# Mutating a nanobody against fluorescence recovery protein

The nanobody covers a mostly helical surface of bacterial fluorescence recovery protein, where hydrophobic and charged side chains surround a short loop. All structures and binding effects here are model predictions, and experiments might show something different.

Target sequence: MQHSTWTEAEKKIARRVFNAALQRELVQVMAEFKRRAAGASDPDDMWSVQEYLAETRRQIDTKYDFRYSQLLIVFGRLLRENSIEEGDLSGLSDEKLRYVRSVASL

Starting nanobody: EVQLVESGGGLVQPGGSLTLSCAASGFTSRFDTMAWYRQAPGKKRELVAAIGFLGTAKYMDSVKGRFTISRDNAKNSVYLQMNSLRAEDTAVYYCARRDPENDGSTSWGQGTLVTVSS

The two are predicted to dock like this:
Amino acid sequence: MQHSTWTEAEKKIARRVFNAALQRELVQVMAEFKRRAAGASDPDDMWSVQEYLAETRRQIDTKYDFRYSQLLIVFGRLLRENSIEEGDLSGLSDEKLRYVRSVASL
Amino acid sequence: EVQLVESGGGLVQPGGSLTLSCAASGFTSRFDTMAWYRQAPGKKRELVAAIGFLGTAKYMDSVKGRFTISRDNAKNSVYLQMNSLRAEDTAVYYCARRDPENDGSTSWGQGTLVTVSS
């Protein structure tokens, strides 16, 4: 709400950080999928891997919300999860950085 | 400029099926939500189905199990497979794209009419 104004420079930073975090998370999901698939020994393990992928896809589609009104919440969550570092957001206004920190402390 | 072009509407009998298609162009964002809305005469436009960029689908209750939304990101297209159609599914169906870079503003197609009647 109070952070709905984004400069073009800030939008570029946001897009870069968001895309990089999403790509890193997808790489991690791929690695976990491979680990689970390699460990599969029963036919039921196939269905467990499918369930893992379906739930993970749902969680990622929900977490990565690139609306500017929601981005500070997304970045706060990513910071809390150690998926990004605060330095990655260098160039956002001090007000936006303070909001991201407050969300990350929740 | 974002352009959304729907096709596949028509007249169909109750219990029948149709596939709606929407071709999207004029954007480069990869994080959009695509959706189908519908509007029957005298009613408000309502969300029918939405699909996230990784393919997570959501549906209104009355269409669950009958309709399937899918997307093909290589073709910038979204589809709505409509099975077991009922008279209450009669509406103009609109393809919609939520543009994440414009704070989720919605781009709309012109609509395609679906009529379910004997």

Initially, the binder's CDR1 loop lies against target Phe18, Leu22 and Phe66, CDR2 surrounds target Asp61, and CDR3 reaches target Arg15 and Ser69. Each design mutates the parent, meaning the best binder so far, and is compared with it.

1. Q: What do Phe31Ile, Gly52His and Pro100Met do together? A: Predicted affinity falls sharply. In the parent, Phe31 rests against target Phe18, Asn19, Leu22 and Phe66, and Pro100 also meets Phe66. Reshaping both may spoil that fit, but no reliable pose emerges to confirm this.

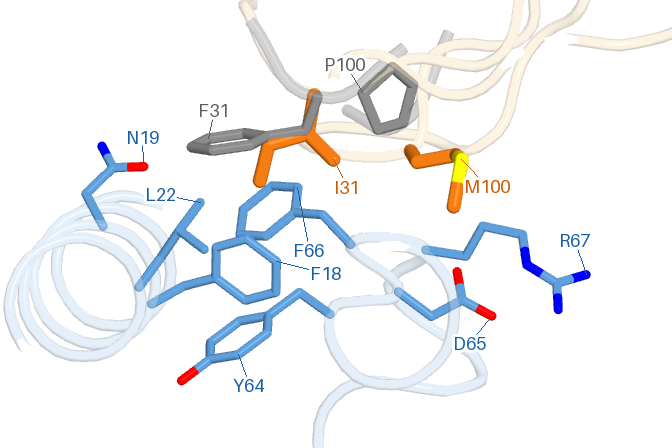
Phe31Ile and Pro100Met overlaid on the parent's pose near target Phe18 and Phe66, with old side chains gray, new ones orange and target residues blue. Each close-up shows one of several predicted models, with close polar atoms joined by dashes; some don't hold up in repeat predictions, and the text doesn't count them.

2. Q: How does a design with Met34Asp, Ala57Thr and Pro100Asp fare? A: Its predicted affinity is lower. Binder positions 34 and 57 make no lasting contact before or after. Asp100 only grazes target Tyr68, and target Phe66 loses its packing with binder positions 31 and 100. That loss may outweigh a new salt bridge from binder Arg98 to target Asp65.

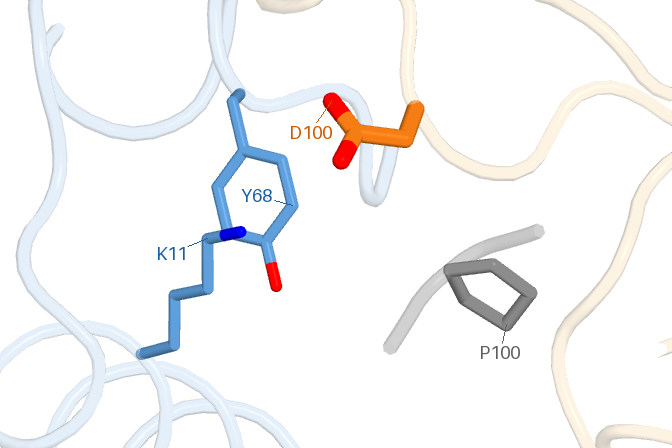
Pro100Asp near target Lys11 and Tyr68, with the parent overlaid on the new pose.

3. Q: What follows from Phe53Tyr, Leu54Phe and Gly55Lys? A: Predicted affinity falls. All three parent residues hydrogen-bond to target Asp61 through their backbones. Larger side chains could distort this turn, although the design cannot be placed with confidence.

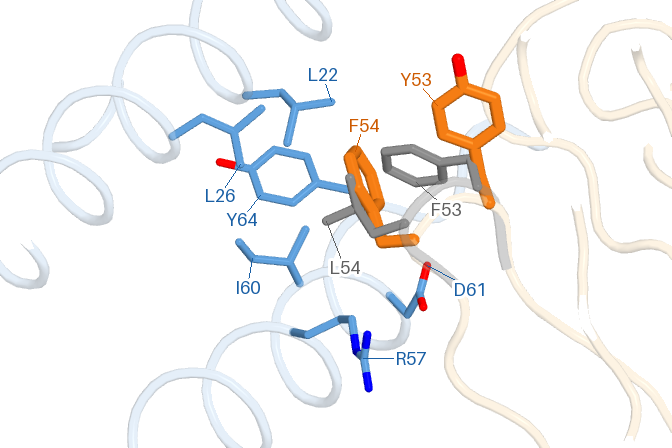
Leu54Phe and Phe53Tyr beside target Leu22, Ile60 and Asp61.

4. Q: What about Phe31His, Gly55Asn, Pro100Trp and Glu101Val? A: Predicted affinity is much lower, and the pose is uncertain. Valine cannot reproduce Glu101's salt bridge to target Arg15, and histidine is more polar than the phenylalanine it replaces against target Phe18. Either could contribute.

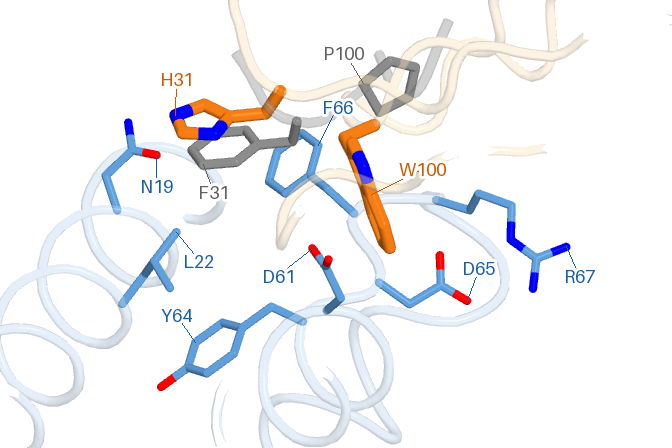
Pro100Trp and Phe31His overlaid on the parent's pose near target Leu22 and Phe66.

5. Q: How do Gly52Leu, Leu54Val, Gly55Ile and Pro100Thr affect the design? A: They bring a steep fall in predicted affinity, with no dependable pose. The parent's Leu54 lies against target Arg57, Ile60 and Asp61. Valine has less reach, and branched isoleucine may restrict a turn that glycine makes easily.

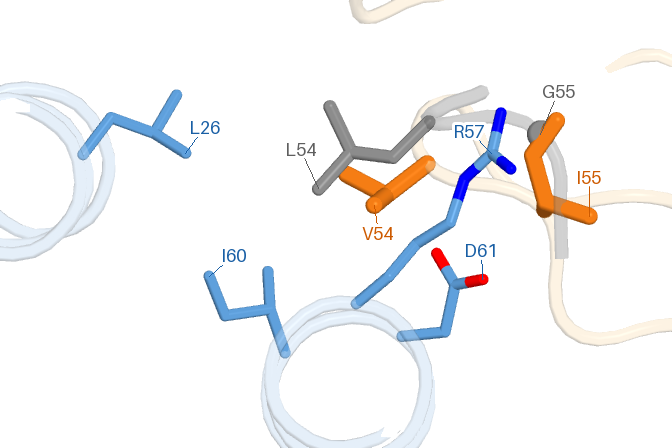
Leu54Val and Gly55Ile beside target Arg57, Ile60 and Asp61.

6. Q: What happens with Phe31Ala, Phe53Arg and Pro100Tyr? A: Predicted affinity is lower. Both parent phenylalanines contact target Leu22. Shrinking one and charging the other plausibly leaves this hydrophobic patch poorly covered, though the new contacts are unresolved.

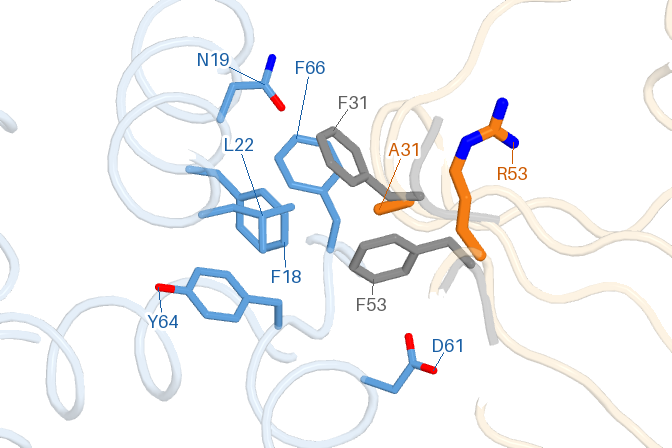
Phe53Arg and Phe31Ala overlaid on the parent's pose near target Phe18, Leu22 and Asp61.

7. Q: Where do Phe31Tyr, Leu54Phe, Gly55Met and Pro100Glu lead? A: Predicted affinity falls a long way. The mutations enlarge two residues that bond to target Asp61 and put a charge where proline meets target Phe66. Without a trustworthy pose, crowding and lost hydrophobic contact remain guesses.

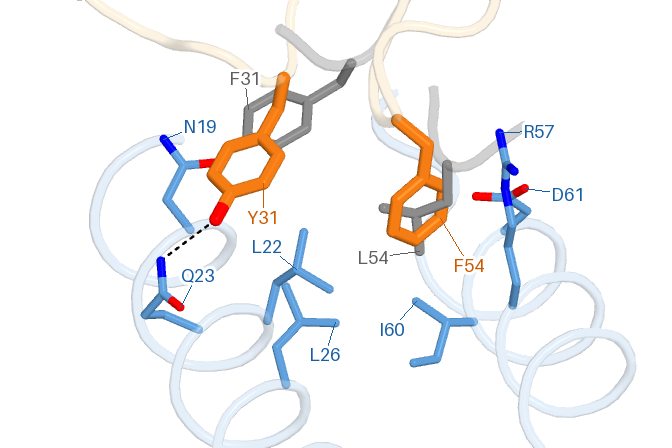
Leu54Phe and Phe31Tyr among target Asn19, Leu22, Leu26 and Ile60.

8. Q: What is the effect of Gly52Asn, Leu54Tyr, Arg98Glu and Pro100Trp? A: Predicted affinity is far lower, and no clear binding mode appears. The parent's Gly52 and Arg98 only brush the target, whereas Leu54 and Pro100 sit against target Ile60 and Phe66, respectively. Large rings may fit those sites badly.

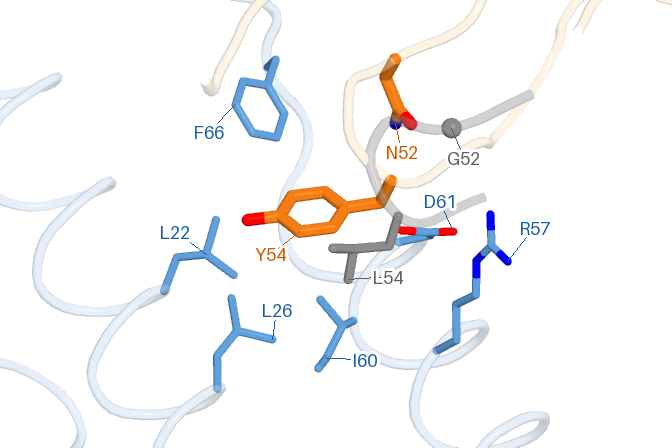
Leu54Tyr and Gly52Asn near target Ile60, Asp61 and Phe66.

9. Q: How does the parent respond to Phe53Asn, Leu54His and Asp103Thr? A: Predicted affinity falls steeply. Two hydrophobic CDR2 residues turn polar, and the aspartate that hydrogen-bonds to target Tyr68 and Ser69 is replaced. Both regions may suffer, but the pose is too uncertain to tell.

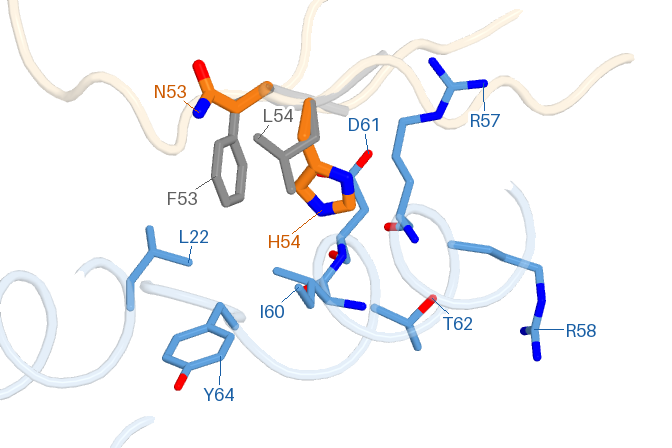
Leu54His and Phe53Asn overlaid on the parent's pose near target Leu22, Ile60 and Asp61.

10. Q: What does Glu101Gln do alone? A: Predicted affinity is much lower, with no settled pose. Glutamine is similar in size to glutamate but lacks the charge needed for the salt bridge to target Arg15. This suggests that the negative charge itself matters.

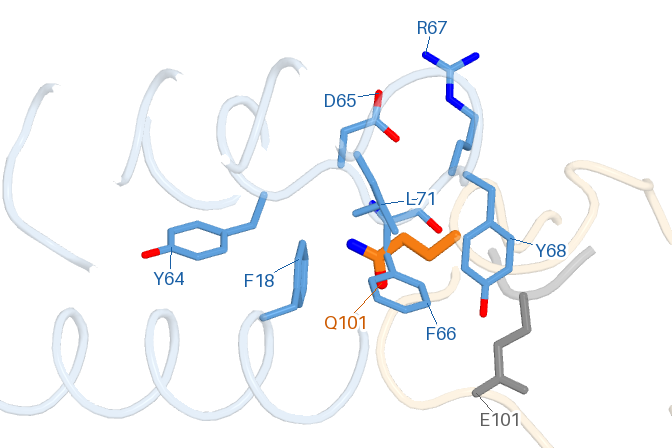
Glu101Gln overlaid on the parent's pose near target Phe18, Phe66 and Tyr68.

11. Q: And Gly52Lys alone? A: Predicted affinity rises, and this design becomes the parent. Glycine hardly reaches target Asp61, while lysine packs against it. Opposite charges may help, though no salt bridge is seen. The gain comes despite binder Phe53 losing its packing with target Leu22 and its backbone bond to Asp61, while binder Pro100 adds contact with target Arg67.

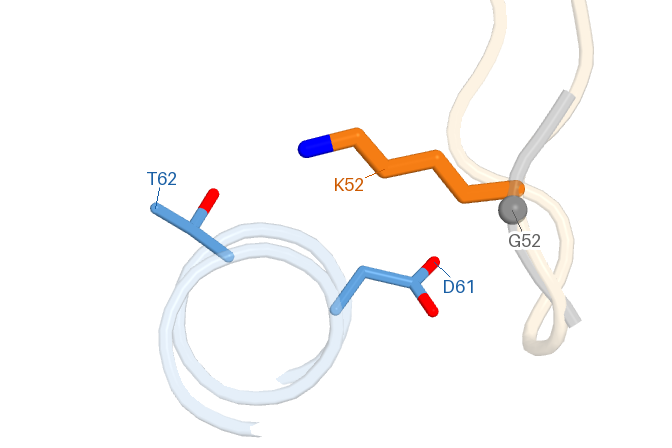
Gly52Lys beside target Asp61 and Thr62.

12. Q: What comes of Lys52Arg, Phe53Ile, Leu54Met and Asp103Arg? A: Predicted affinity falls sharply. The binder adopts a different pose in which neither arginine holds a contact. Ile53 meets target Leu26, and residue 54 leaves target Arg57, Ile60 and Asp61 for Gln23 and Leu26. Loosening the hold on Asp61 probably contributes.

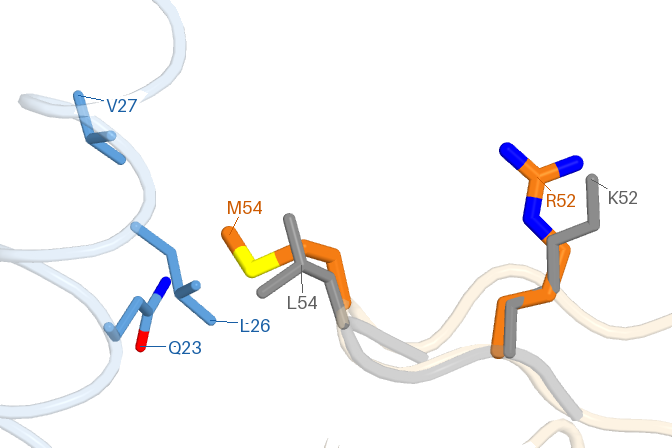
Leu54Met and Lys52Arg with target Gln23, Leu26 and Val27, the parent overlaid on the new pose.

13. Q: How does Phe31Leu compare with the parent? A: Predicted affinity is about unchanged, so the parent stays. Leucine keeps contact with target Phe18 and Phe66 but gives up Asn19 and Leu22, and binder Pro100 loses target Arg67. An aromatic ring seems dispensable at position 31.

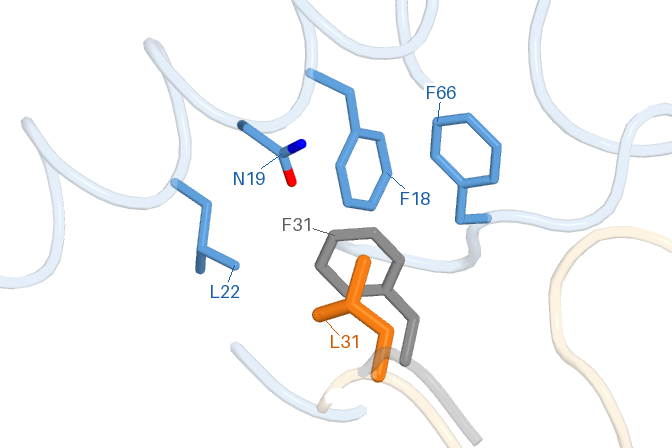
Phe31Leu among target Phe18, Asn19, Leu22 and Phe66.

14. Q: What if Phe31Leu comes with Thr33Val and Asn102Asp? A: Predicted affinity is higher, and all three carry forward. Unlike the asparagine, Asp102 engages the target, hydrogen-bonding to Ser4 and the Ser69 backbone. Leu31 and Val33 make no steady contact in the shifted pose. Binder Phe53 regains target Leu22 and Asp61, and Leu54 adds target Leu26, while Glu101 loses its bridge to target Arg15. Since Phe31Leu alone is neutral, the other mutations likely matter, but their shares are unknown.

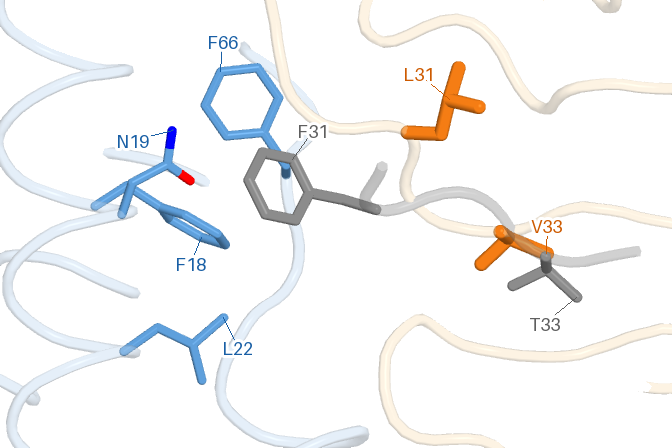
Phe31Leu and Thr33Val near target Phe18, Leu22 and Phe66.

15. Q: What results from Leu54Gln, Thr56Tyr and Pro100Asp? A: Predicted affinity is far lower, and the binder has no convincing placement. Polar residues replace Leu54, which meets target Leu26 and Ile60, and Pro100, which meets target Phe66 and Tyr68. These probably suit such hydrophobic partners poorly, and tyrosine may not reproduce Thr56's side-chain bond to target Asp61.

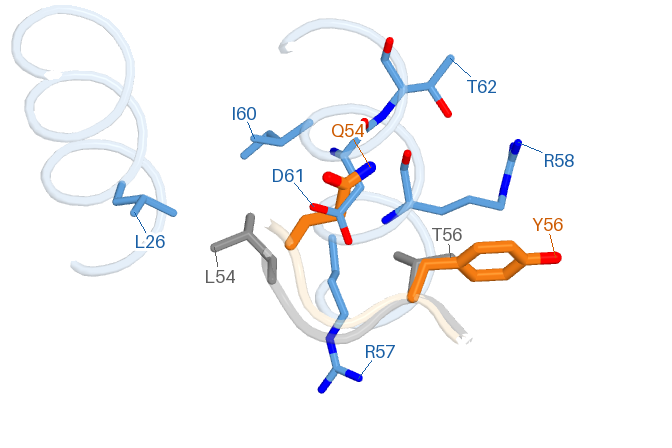
Leu54Gln and Thr56Tyr overlaid on the parent's pose near target Leu26, Ile60 and Asp61.

16. Q: What do Ser29Phe, Arg30Ser, Asp32Ser and Phe53Leu change? A: Predicted affinity rises, and the mutations are kept. Ser32 gives up contact with target Phe66 but removes a negative charge near target Asp65, possibly easing repulsion. Leu53 trades target Leu22 for Phe18 and keeps its backbone bond to Asp61. Binder positions 29 and 30 lose only glancing contacts, Leu31 gains target Arg15, and Asp102 loses its bond to the target's Ser69 backbone. No single mutation can be credited.

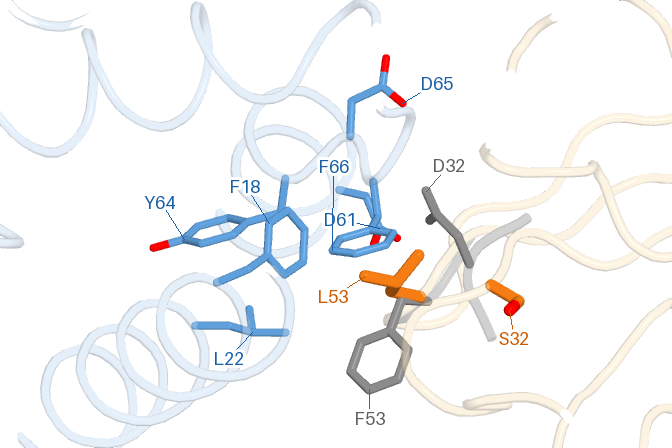
Phe53Leu and Asp32Ser near target Phe18, Asp61, Asp65 and Phe66.

Design 16 is the best overall, with a predicted affinity far higher than the starting nanobody's and a confidently modelled interface.

Final sequence: EVQLVESGGGLVQPGGSLTLSCAASGFTFSLSVMAWYRQAPGKKRELVAAIKLLGTAKYMDSVKGRFTISRDNAKNSVYLQMNSLRAEDTAVYYCARRDPEDDGSTSWGQGTLVTVSS

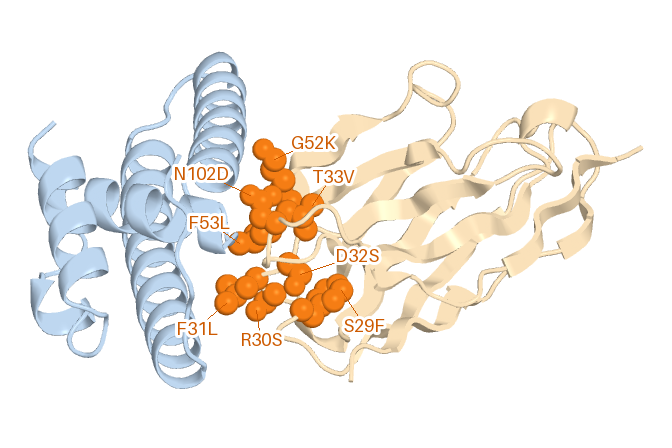
The final complex, with the target pale blue, the binder pale orange and side chains that differ from the start as orange spheres.

The predictions favor a binder whose CDR2 surrounds target Asp61, with backbone hydrogen bonds from positions 53 to 56, a threonine hydroxyl at 56 and lysine at 52. Leucines at binder positions 31, 53 and 54 together cover target Phe18, Leu26, Ile60 and Phe66. In CDR3, they favor Pro100 against target Phe66 and Tyr68, flanked by complementary charges: binder Arg98 pairs with target Asp65, and binder Glu101 ends up paired with target Lys11. Aspartate at binder position 102 and a neutral residue at 32 each accompany a predicted gain.

The clearest thing to avoid is neutralizing binder Glu101. Every design that replaces binder Leu54, Gly55 or Pro100 also has lower predicted affinity, although none of those positions is tested alone.